# Mutating an antibody Fv against a Mesorhizobium calcium-binding protein

The target was a calcium-binding protein from an unclassified Mesorhizobium, possibly just one domain of it.

Target sequence: MVARTFSFNSTLKAGNVAKITNFNVAEDKIQLDHTVFTGLQPGALPAGEFHIGKGAHDSTDHIIYYSSTGALSFDIDGTGSSHQVQFATLAPHLSHTASSFVVA

The site combined a short helix (Ser67 to Thr69), strand residues including Ile52, Tyr66, Gln86 and Thr89, and loops bearing Lys54 and His93. The binder was an antibody Fv, which initially met this surface through CDR-H2, CDR-H3, CDR-L1 and CDR-L3.

Starting design: VH: QVQLVQSGAEVKKPGASVKVSCKASGYTFTKSDIHWVRQAPGQGLEWMGETFYENYTTTYNEKFKGKATMTRDTSTSTAYMELSSLRSEDTAVYYCTIQRYDETYLSYWGQGTLVTVSS VL: DIVMTQTPLSLSVTPGQPASISCRSSQSLLEYGVGDMLEWYLQKPGQSPKLLIYKASNRFSGVPDRFSGSGSGTDFTLKISRVEAEDVGVYYCFQNFSRYSTFGQGTKLEIK

All structures and binding changes here were computed, and none was observed experimentally. Numbering runs sequentially along each chain, without an antibody numbering scheme. Each trial was compared with the baseline, the best design up to that point.

## Trial 1

Heavy-chain p.Thr57Val (CDR-H2) replaced a threonine lying against target His51. Light-chain p.Arg99Ile (CDR-L3) removed an arginine that rested on target Gly55 and Thr79 and hydrogen-bonded to the Ala56 backbone.

Predicted affinity decreased. The valine met target His57 and the isoleucine met Lys54 and Gly55, while heavy-chain Tyr53 lost its bond to target His93. Isoleucine's side chain cannot donate a hydrogen bond, which may explain part of the cost.

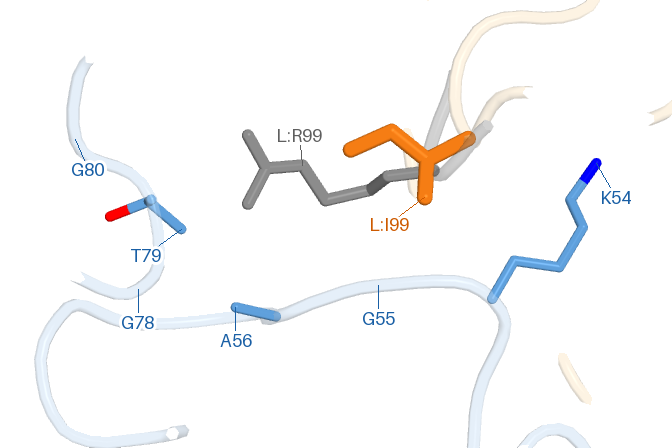
Light-chain p.Arg99Ile near target Gly55, Ala56 and Thr79, with the old side chain gray, the new one orange and target residues blue. Dashes in these pictures mark polar contacts in a single prediction; the discussion ignores those that don't recur across predictions.

## Trial 2

Light-chain p.Glu31Tyr and p.Gly33Asp both fell in CDR-L1. The glutamate had contacted target Thr69 and Ala71, hydrogen-bonding to the former, and the glycine had only grazed Lys19 and Thr89.

The pair was predicted to boost binding and became the baseline. The tyrosine covered target Tyr66, Ala71 and Gln86 and bonded to Gln84, while the aspartate settled against Lys19 and Thr89. Light-chain Met37 and Asn96 also gained contacts with target Tyr66. Greater burial and an acid near a lysine were both plausible contributors.

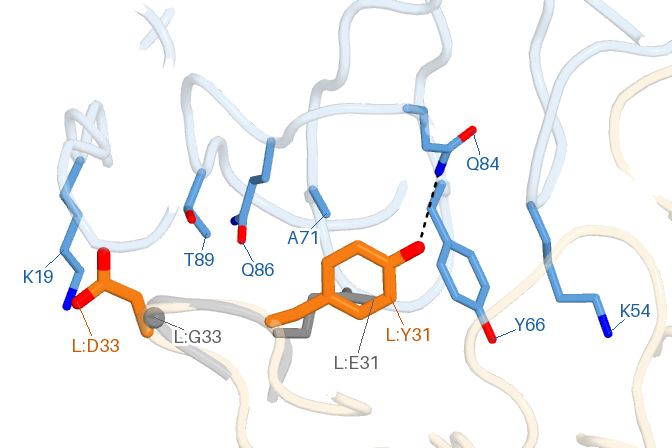
Light-chain p.Glu31Tyr and p.Gly33Asp with target Lys19, Tyr66, Gln84, Gln86 and Thr89.

## Trial 3

Heavy-chain p.Glu54Ser (CDR-H2) shortened a residue that lay against target Ile52 and Ser67 and hydrogen-bonded to the latter. Light-chain p.Val34Tyr (CDR-L1) enlarged one touching target Thr69.

Predicted affinity fell sharply. The tyrosine still met Thr69, but the serine kept only Ile52. Nearby, heavy-chain Tyr53 and Asn55 lost their bonds to target His93 and the Ile52 backbone. Serine may have been too short to hold CDR-H2 in place, though the added light-chain bulk could also have shifted the fit.

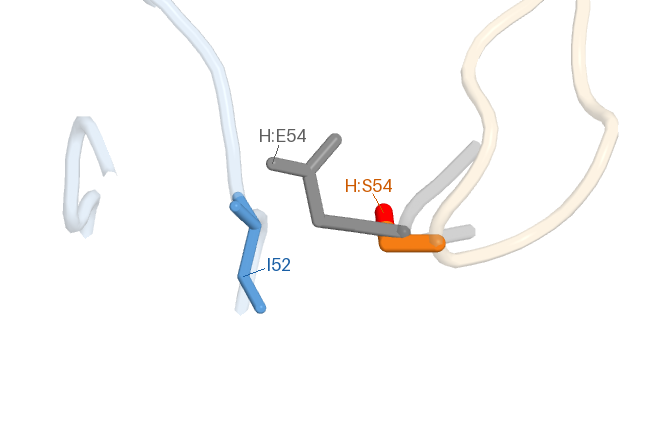
Heavy-chain p.Glu54Ser beside target Ile52, with the old binder laid onto the new pose.

## Trial 4

Light-chain p.Tyr31Met removed the ring lying on target Tyr66, Ala71 and Gln86, along with its bond to Gln84. Light-chain p.Asn96Tyr (CDR-L3) replaced an asparagine hydrogen-bonded to target Lys54 and, through backbone, to Tyr66.

These mutations were predicted to diminish binding. Methionine reached Tyr66, Thr69 and Ala71, and the new tyrosine leaned on Lys54 with neither bond retained. The small amide probably suited the lysine better than a bulky ring did.

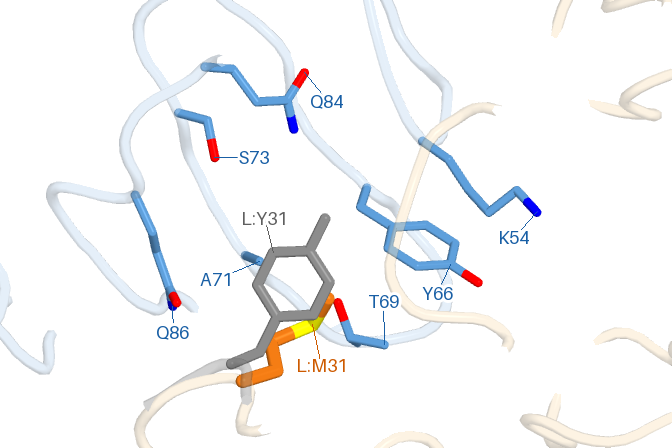
Light-chain p.Tyr31Met among target Tyr66, Thr69, Ala71, Gln84 and Gln86.

## Trial 5

Heavy-chain p.Tyr101Phe (CDR-H3) took the hydroxyl off a residue that sat against target His93 and made a backbone hydrogen bond to it. Light-chain p.Ser98Pro (CDR-L3) changed one that only brushed target Lys54.

Predicted affinity was essentially unchanged, and the baseline stood. Phenylalanine preserved both His93 interactions, suggesting that the hydroxyl was dispensable. Proline touched target Lys54 and Gln84, but light-chain Tyr31 lost Gln84 and Gln86, so gains and losses may have cancelled.

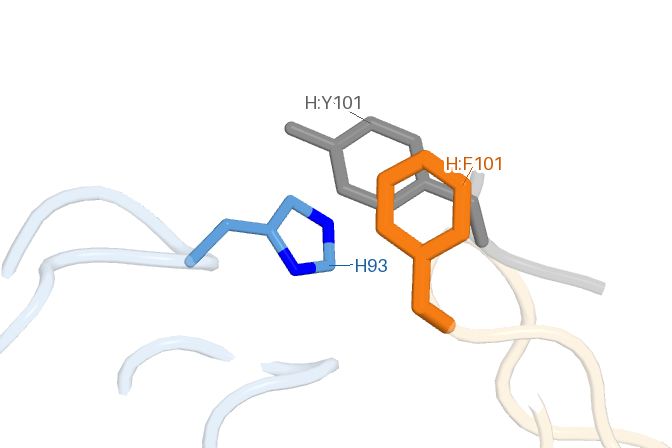
Heavy-chain p.Tyr101Phe beside target His93.

## Trial 6

Heavy-chain p.Tyr53Phe and p.Asn55Leu altered CDR-H2. The tyrosine had rested on target His93 and hydrogen-bonded to it, and the asparagine had bonded to the target Ile52 backbone.

A large decrease in predicted affinity followed. The Fv adopted a different pose, with leucine against target Val85 and phenylalanine lacking a stable partner. Neither new side chain could make the original bonds, which had probably helped position the loop.

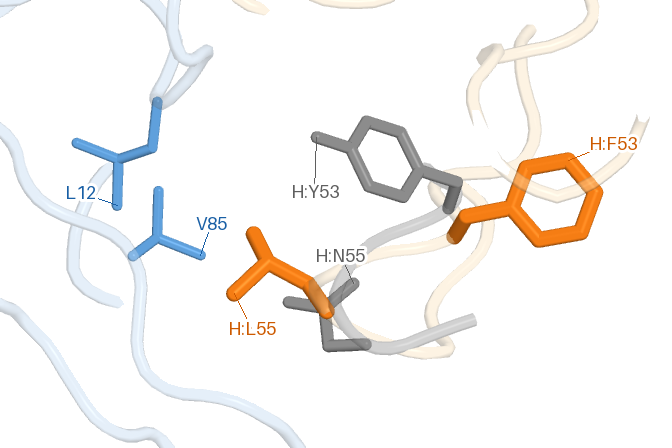
Heavy-chain p.Asn55Leu and p.Tyr53Phe with target Leu12 and Val85, the old binder laid onto the new pose.

## Trial 7

Heavy-chain p.Tyr53Ser trimmed the partner of target His93. Light-chain p.Arg99Tyr put a ring where arginine had met target Gly55, Ala56 and Thr79.

The combination was predicted to diminish binding greatly. No reliable pose emerged, so new contacts could not be assigned. Serine has a hydroxyl but far less reach than tyrosine, one possible cause alongside the missing arginine.

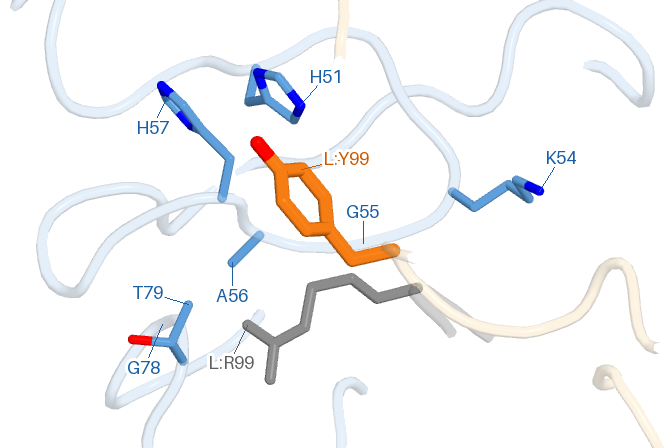
Light-chain p.Arg99Tyr with target Lys54, Gly55, Ala56, His57 and Thr79.

## Trial 8

Heavy-chain p.Glu50Trp (CDR-H2) replaced the glutamate salt-bridged to target Lys54. Light-chain p.Arg99Ser shortened the side chain bonded to the target Ala56 backbone.

Predicted affinity dropped steeply, and the complex could not be placed with confidence. A large neutral indole cannot balance a lysine's charge, and the two mutations together probably weakened the hold on this target loop.

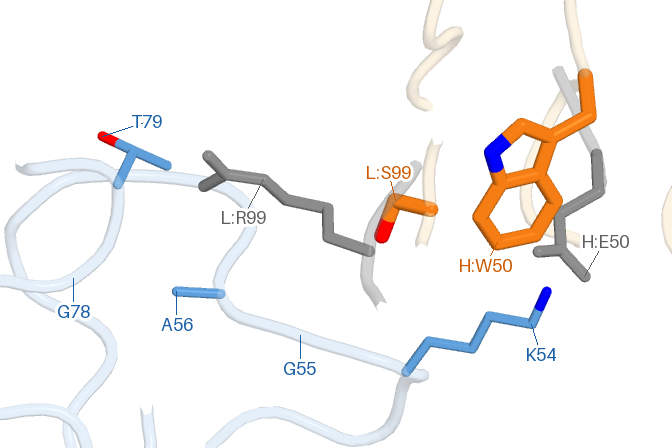
Light-chain p.Arg99Ser and heavy-chain p.Glu50Trp around target Lys54, Gly55, Ala56 and Thr79.

## Trial 9

Light-chain p.Phe97Met and p.Arg99Val both lay in CDR-L3. The phenylalanine had only skimmed target Lys54 and Tyr66, whereas the arginine engaged Gly55, Ala56 and Thr79.

Here too predicted affinity decreased greatly, with no dependable pose. Losing the arginine was a likely factor, but its isoleucine replacement had accompanied a milder decline. The phenylalanine may therefore have mattered too, perhaps by supporting the loop's shape.

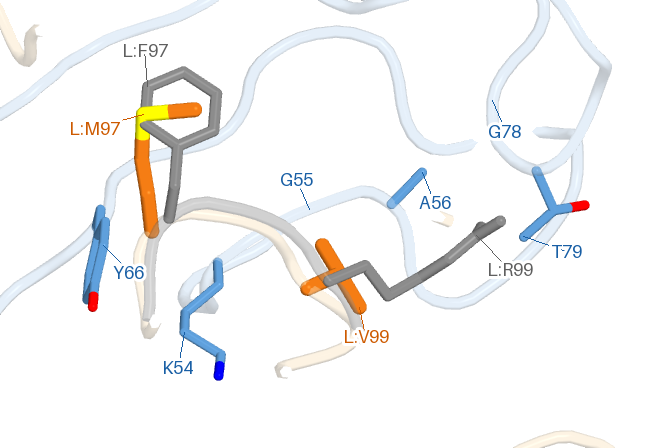
Light-chain p.Arg99Val and p.Phe97Met with target Lys54, Ala56, Tyr66 and Thr79, the variant laid onto the earlier design's pose.

## Trial 10

Heavy-chain p.Phe52Ile (CDR-H2) replaced a ring resting on target Gly53 and Lys54. Light-chain p.Tyr31Ile replaced the one spanning target Tyr66, Ala71, Gln84 and Gln86.

Predicted affinity increased, and both mutations entered the baseline. The heavy-chain isoleucine met target Ile52, and the light-chain one met Tyr66 and Thr69. Light-chain Asp33 gained a hydrogen bond to target Thr89, and heavy-chain Thr57 touched target His51 and His57. Compact, branched side chains may have seated the loops better, although neither mutation could be credited alone.

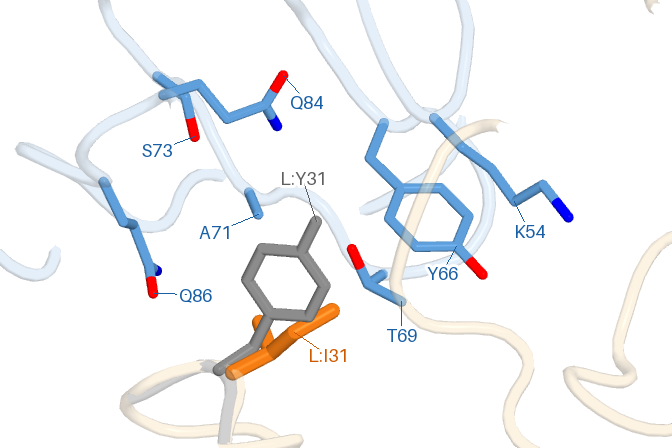
Light-chain p.Tyr31Ile among target Tyr66, Thr69, Ala71, Gln84 and Gln86.

## Trial 11

Light-chain p.Tyr32Ser (CDR-L1) removed a ring lying on target Ala14, Val17 and Gln86, at a position that also made backbone hydrogen bonds to Gln86 and Thr89. Light-chain p.Arg99Thr shortened the partner of target Gly55, Ala56 and Thr79.

The changes were predicted to diminish binding. Serine kept both backbone bonds but packed only on Val17, and threonine hardly reached the Lys54 to Ala56 stretch. Both residues apparently covered too little surface.

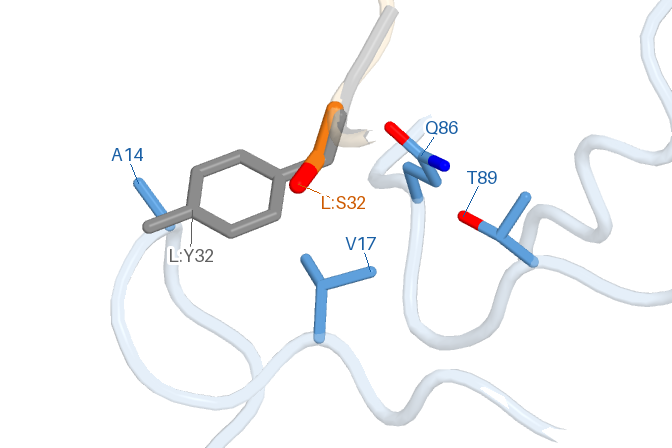
Light-chain p.Tyr32Ser with target Ala14, Val17, Gln86 and Thr89.

## Trial 12

Heavy-chain p.Glu54Asp took one methylene from the acid contacting target Ile52 and Ser67. Light-chain p.Asn96Tyr again replaced the asparagine bonded to target Lys54 and Tyr66.

The result was a decrease in predicted affinity. Aspartate kept Ile52 and the hydrogen bond to Ser67 but no longer packed against that serine. Tyrosine retained the backbone bond to Tyr66 and lost the bond to Lys54. That loss, shared with trial 4, was a plausible cause.

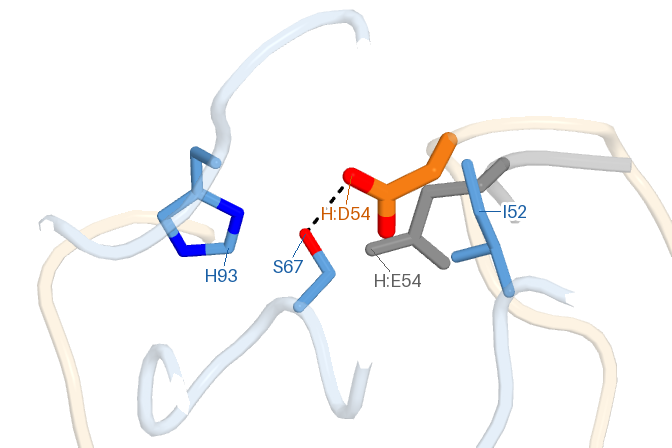
Heavy-chain p.Glu54Asp near target Ile52, Ser67 and His93.

## Trial 13

Heavy-chain p.His35Glu (CDR-H1) and light-chain p.Gln27Leu (CDR-L1) changed residues in marginal contact with target Lys54 and His83, respectively.

Predicted affinity held about level, so the baseline remained. Leucine settled on His83, while glutamate found no lasting partner despite its opposite charge to Lys54. Both positions seemed peripheral.

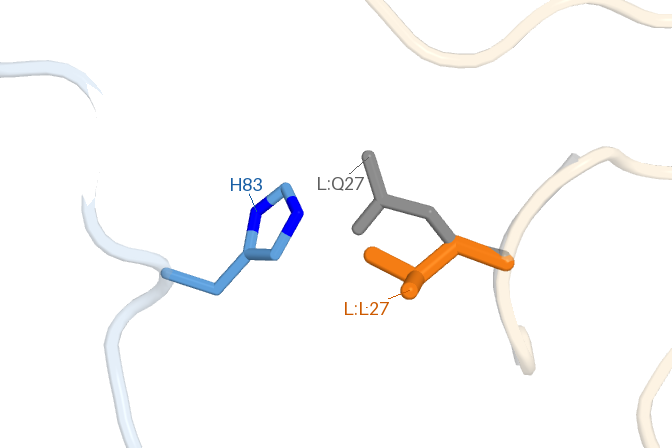
Light-chain p.Gln27Leu beside target His83.

## Trial 14

Light-chain p.Ile31Val shortened the residue on target Tyr66 and Thr69. Light-chain p.Tyr32Gly deleted the side chain covering target Ala14, Val17 and Gln86.

This pair was predicted to diminish binding severely. Valine made only glancing contacts, and glycine kept just the backbone bond to Gln86. Light-chain Asp33 gained a salt bridge to target Lys19 but let go of Thr89. The new charge pair apparently could not offset the lost packing and a possibly more flexible CDR-L1.

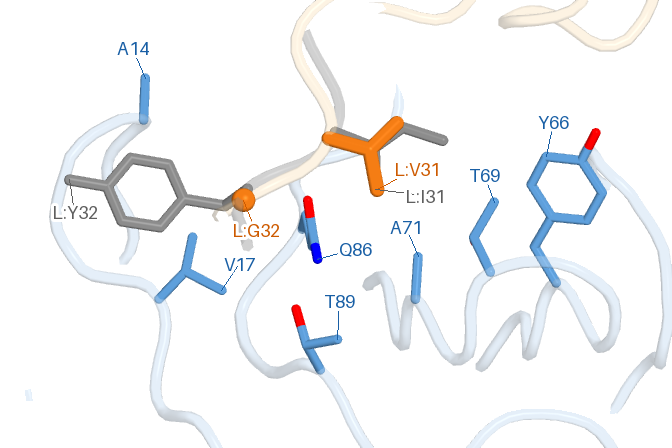
Light-chain p.Tyr32Gly and p.Ile31Val with target Ala14, Val17, Tyr66, Thr69 and Gln86.

## Trial 15

Heavy-chain p.Thr104Ser (CDR-H3) changed a residue lightly touching target Ser68 and Thr69. With it, light-chain p.Ile31Val again trimmed the partner of target Tyr66 and Thr69.

Predicted affinity decreased. Serine had no persistent contact, valine again fell short of Tyr66, and heavy-chain Gln99 lost its bond to target Ser68. Each residue was only one carbon smaller, suggesting that the fit around the target helix depended on side-chain size.

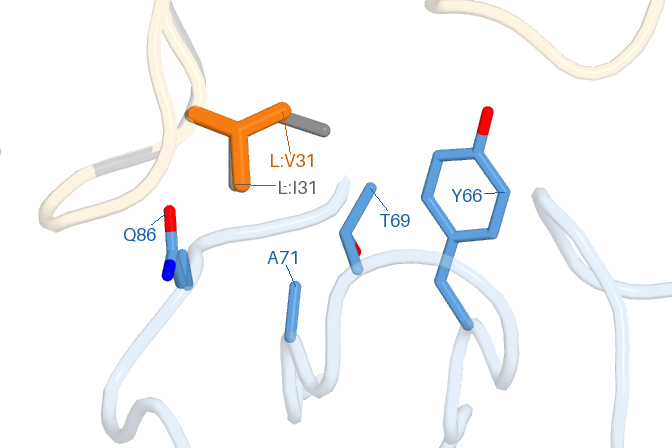
Light-chain p.Ile31Val with target Tyr66, Thr69, Ala71 and Gln86.

## Trial 16

Heavy-chain p.Thr57Ile replaced the threonine against target His51 and His57. Heavy-chain p.Leu106Pro (CDR-H3) changed a residue with no regular target contact.

Together they were predicted to boost binding and were kept. Isoleucine only grazed the histidines, and proline made no stable contact. Heavy-chain Thr104 closed onto target Thr69, while light-chain Met37 lost target Tyr66 and Thr69, and light-chain Arg99 lost target Thr79. The contacts did not explain the gain, though proline may have stiffened CDR-H3.

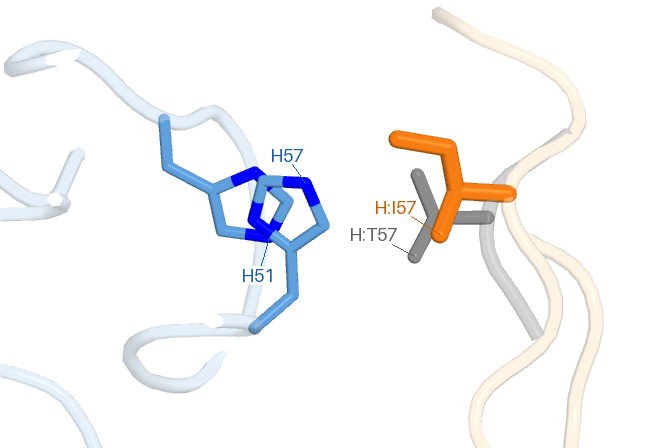
Heavy-chain p.Thr57Ile beside target His51 and His57.

## The final design and what the target wants

The best design came from trial 16, with a confidently modelled interface and a large increase in predicted affinity over the start. It carried heavy-chain p.Phe52Ile, p.Thr57Ile and p.Leu106Pro, and light-chain p.Glu31Ile and p.Gly33Asp.

Final design: VH: QVQLVQSGAEVKKPGASVKVSCKASGYTFTKSDIHWVRQAPGQGLEWMGETIYENYITTYNEKFKGKATMTRDTSTSTAYMELSSLRSEDTAVYYCTIQRYDETYPSYWGQGTLVTVSS VL: DIVMTQTPLSLSVTPGQPASISCRSSQSLLIYDVGDMLEWYLQKPGQSPKLLIYKASNRFSGVPDRFSGSGSGTDFTLKISRVEAEDVGVYYCFQNFSRYSTFGQGTKLEIK

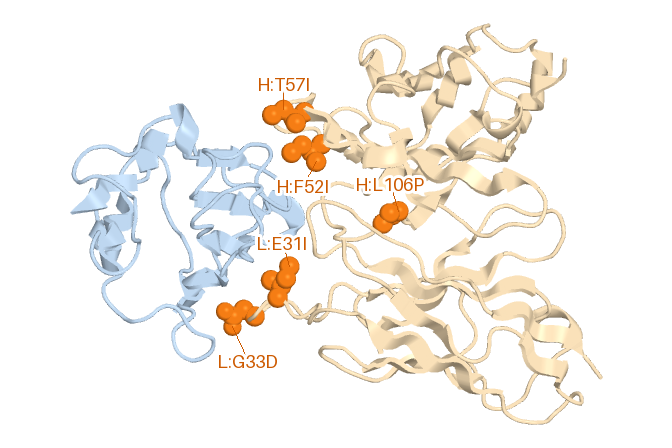
The final complex, with the target pale blue, the binder pale orange and side chains that differ from the start as orange spheres.

Because mutations always came in pairs, preferences at single positions remained inferences. Around target Lys54, the predictions favored a charged and polar setting: heavy-chain Glu50 for the salt bridge and light-chain Asn96, Ser98 and Ser101 for hydrogen bonds. They also favored light-chain Arg99 reaching the target Ala56 backbone, since every variant lacking it lost predicted affinity.

In CDR-H2, they favored heavy-chain Ile52 against target Ile52, with heavy-chain Tyr53, Glu54 and Asn55 bonding to target His93, Ser67 and the Ile52 backbone, respectively. Heavy-chain position 101 accepted either tyrosine or phenylalanine against His93. In CDR-L1, they favored light-chain Ile31 on target Tyr66 and Thr69, the light-chain Tyr32 ring over target Ala14, Val17 and Gln86, and light-chain Asp33 beside target Lys19 and Thr89.

The predictions argued against crowding target Lys54 with large rings at heavy-chain 50 or light-chain 96, stripping or shortening the hydrogen-bonding side chains at heavy-chain 53 to 55, and shrinking light-chain Ile31 or Tyr32.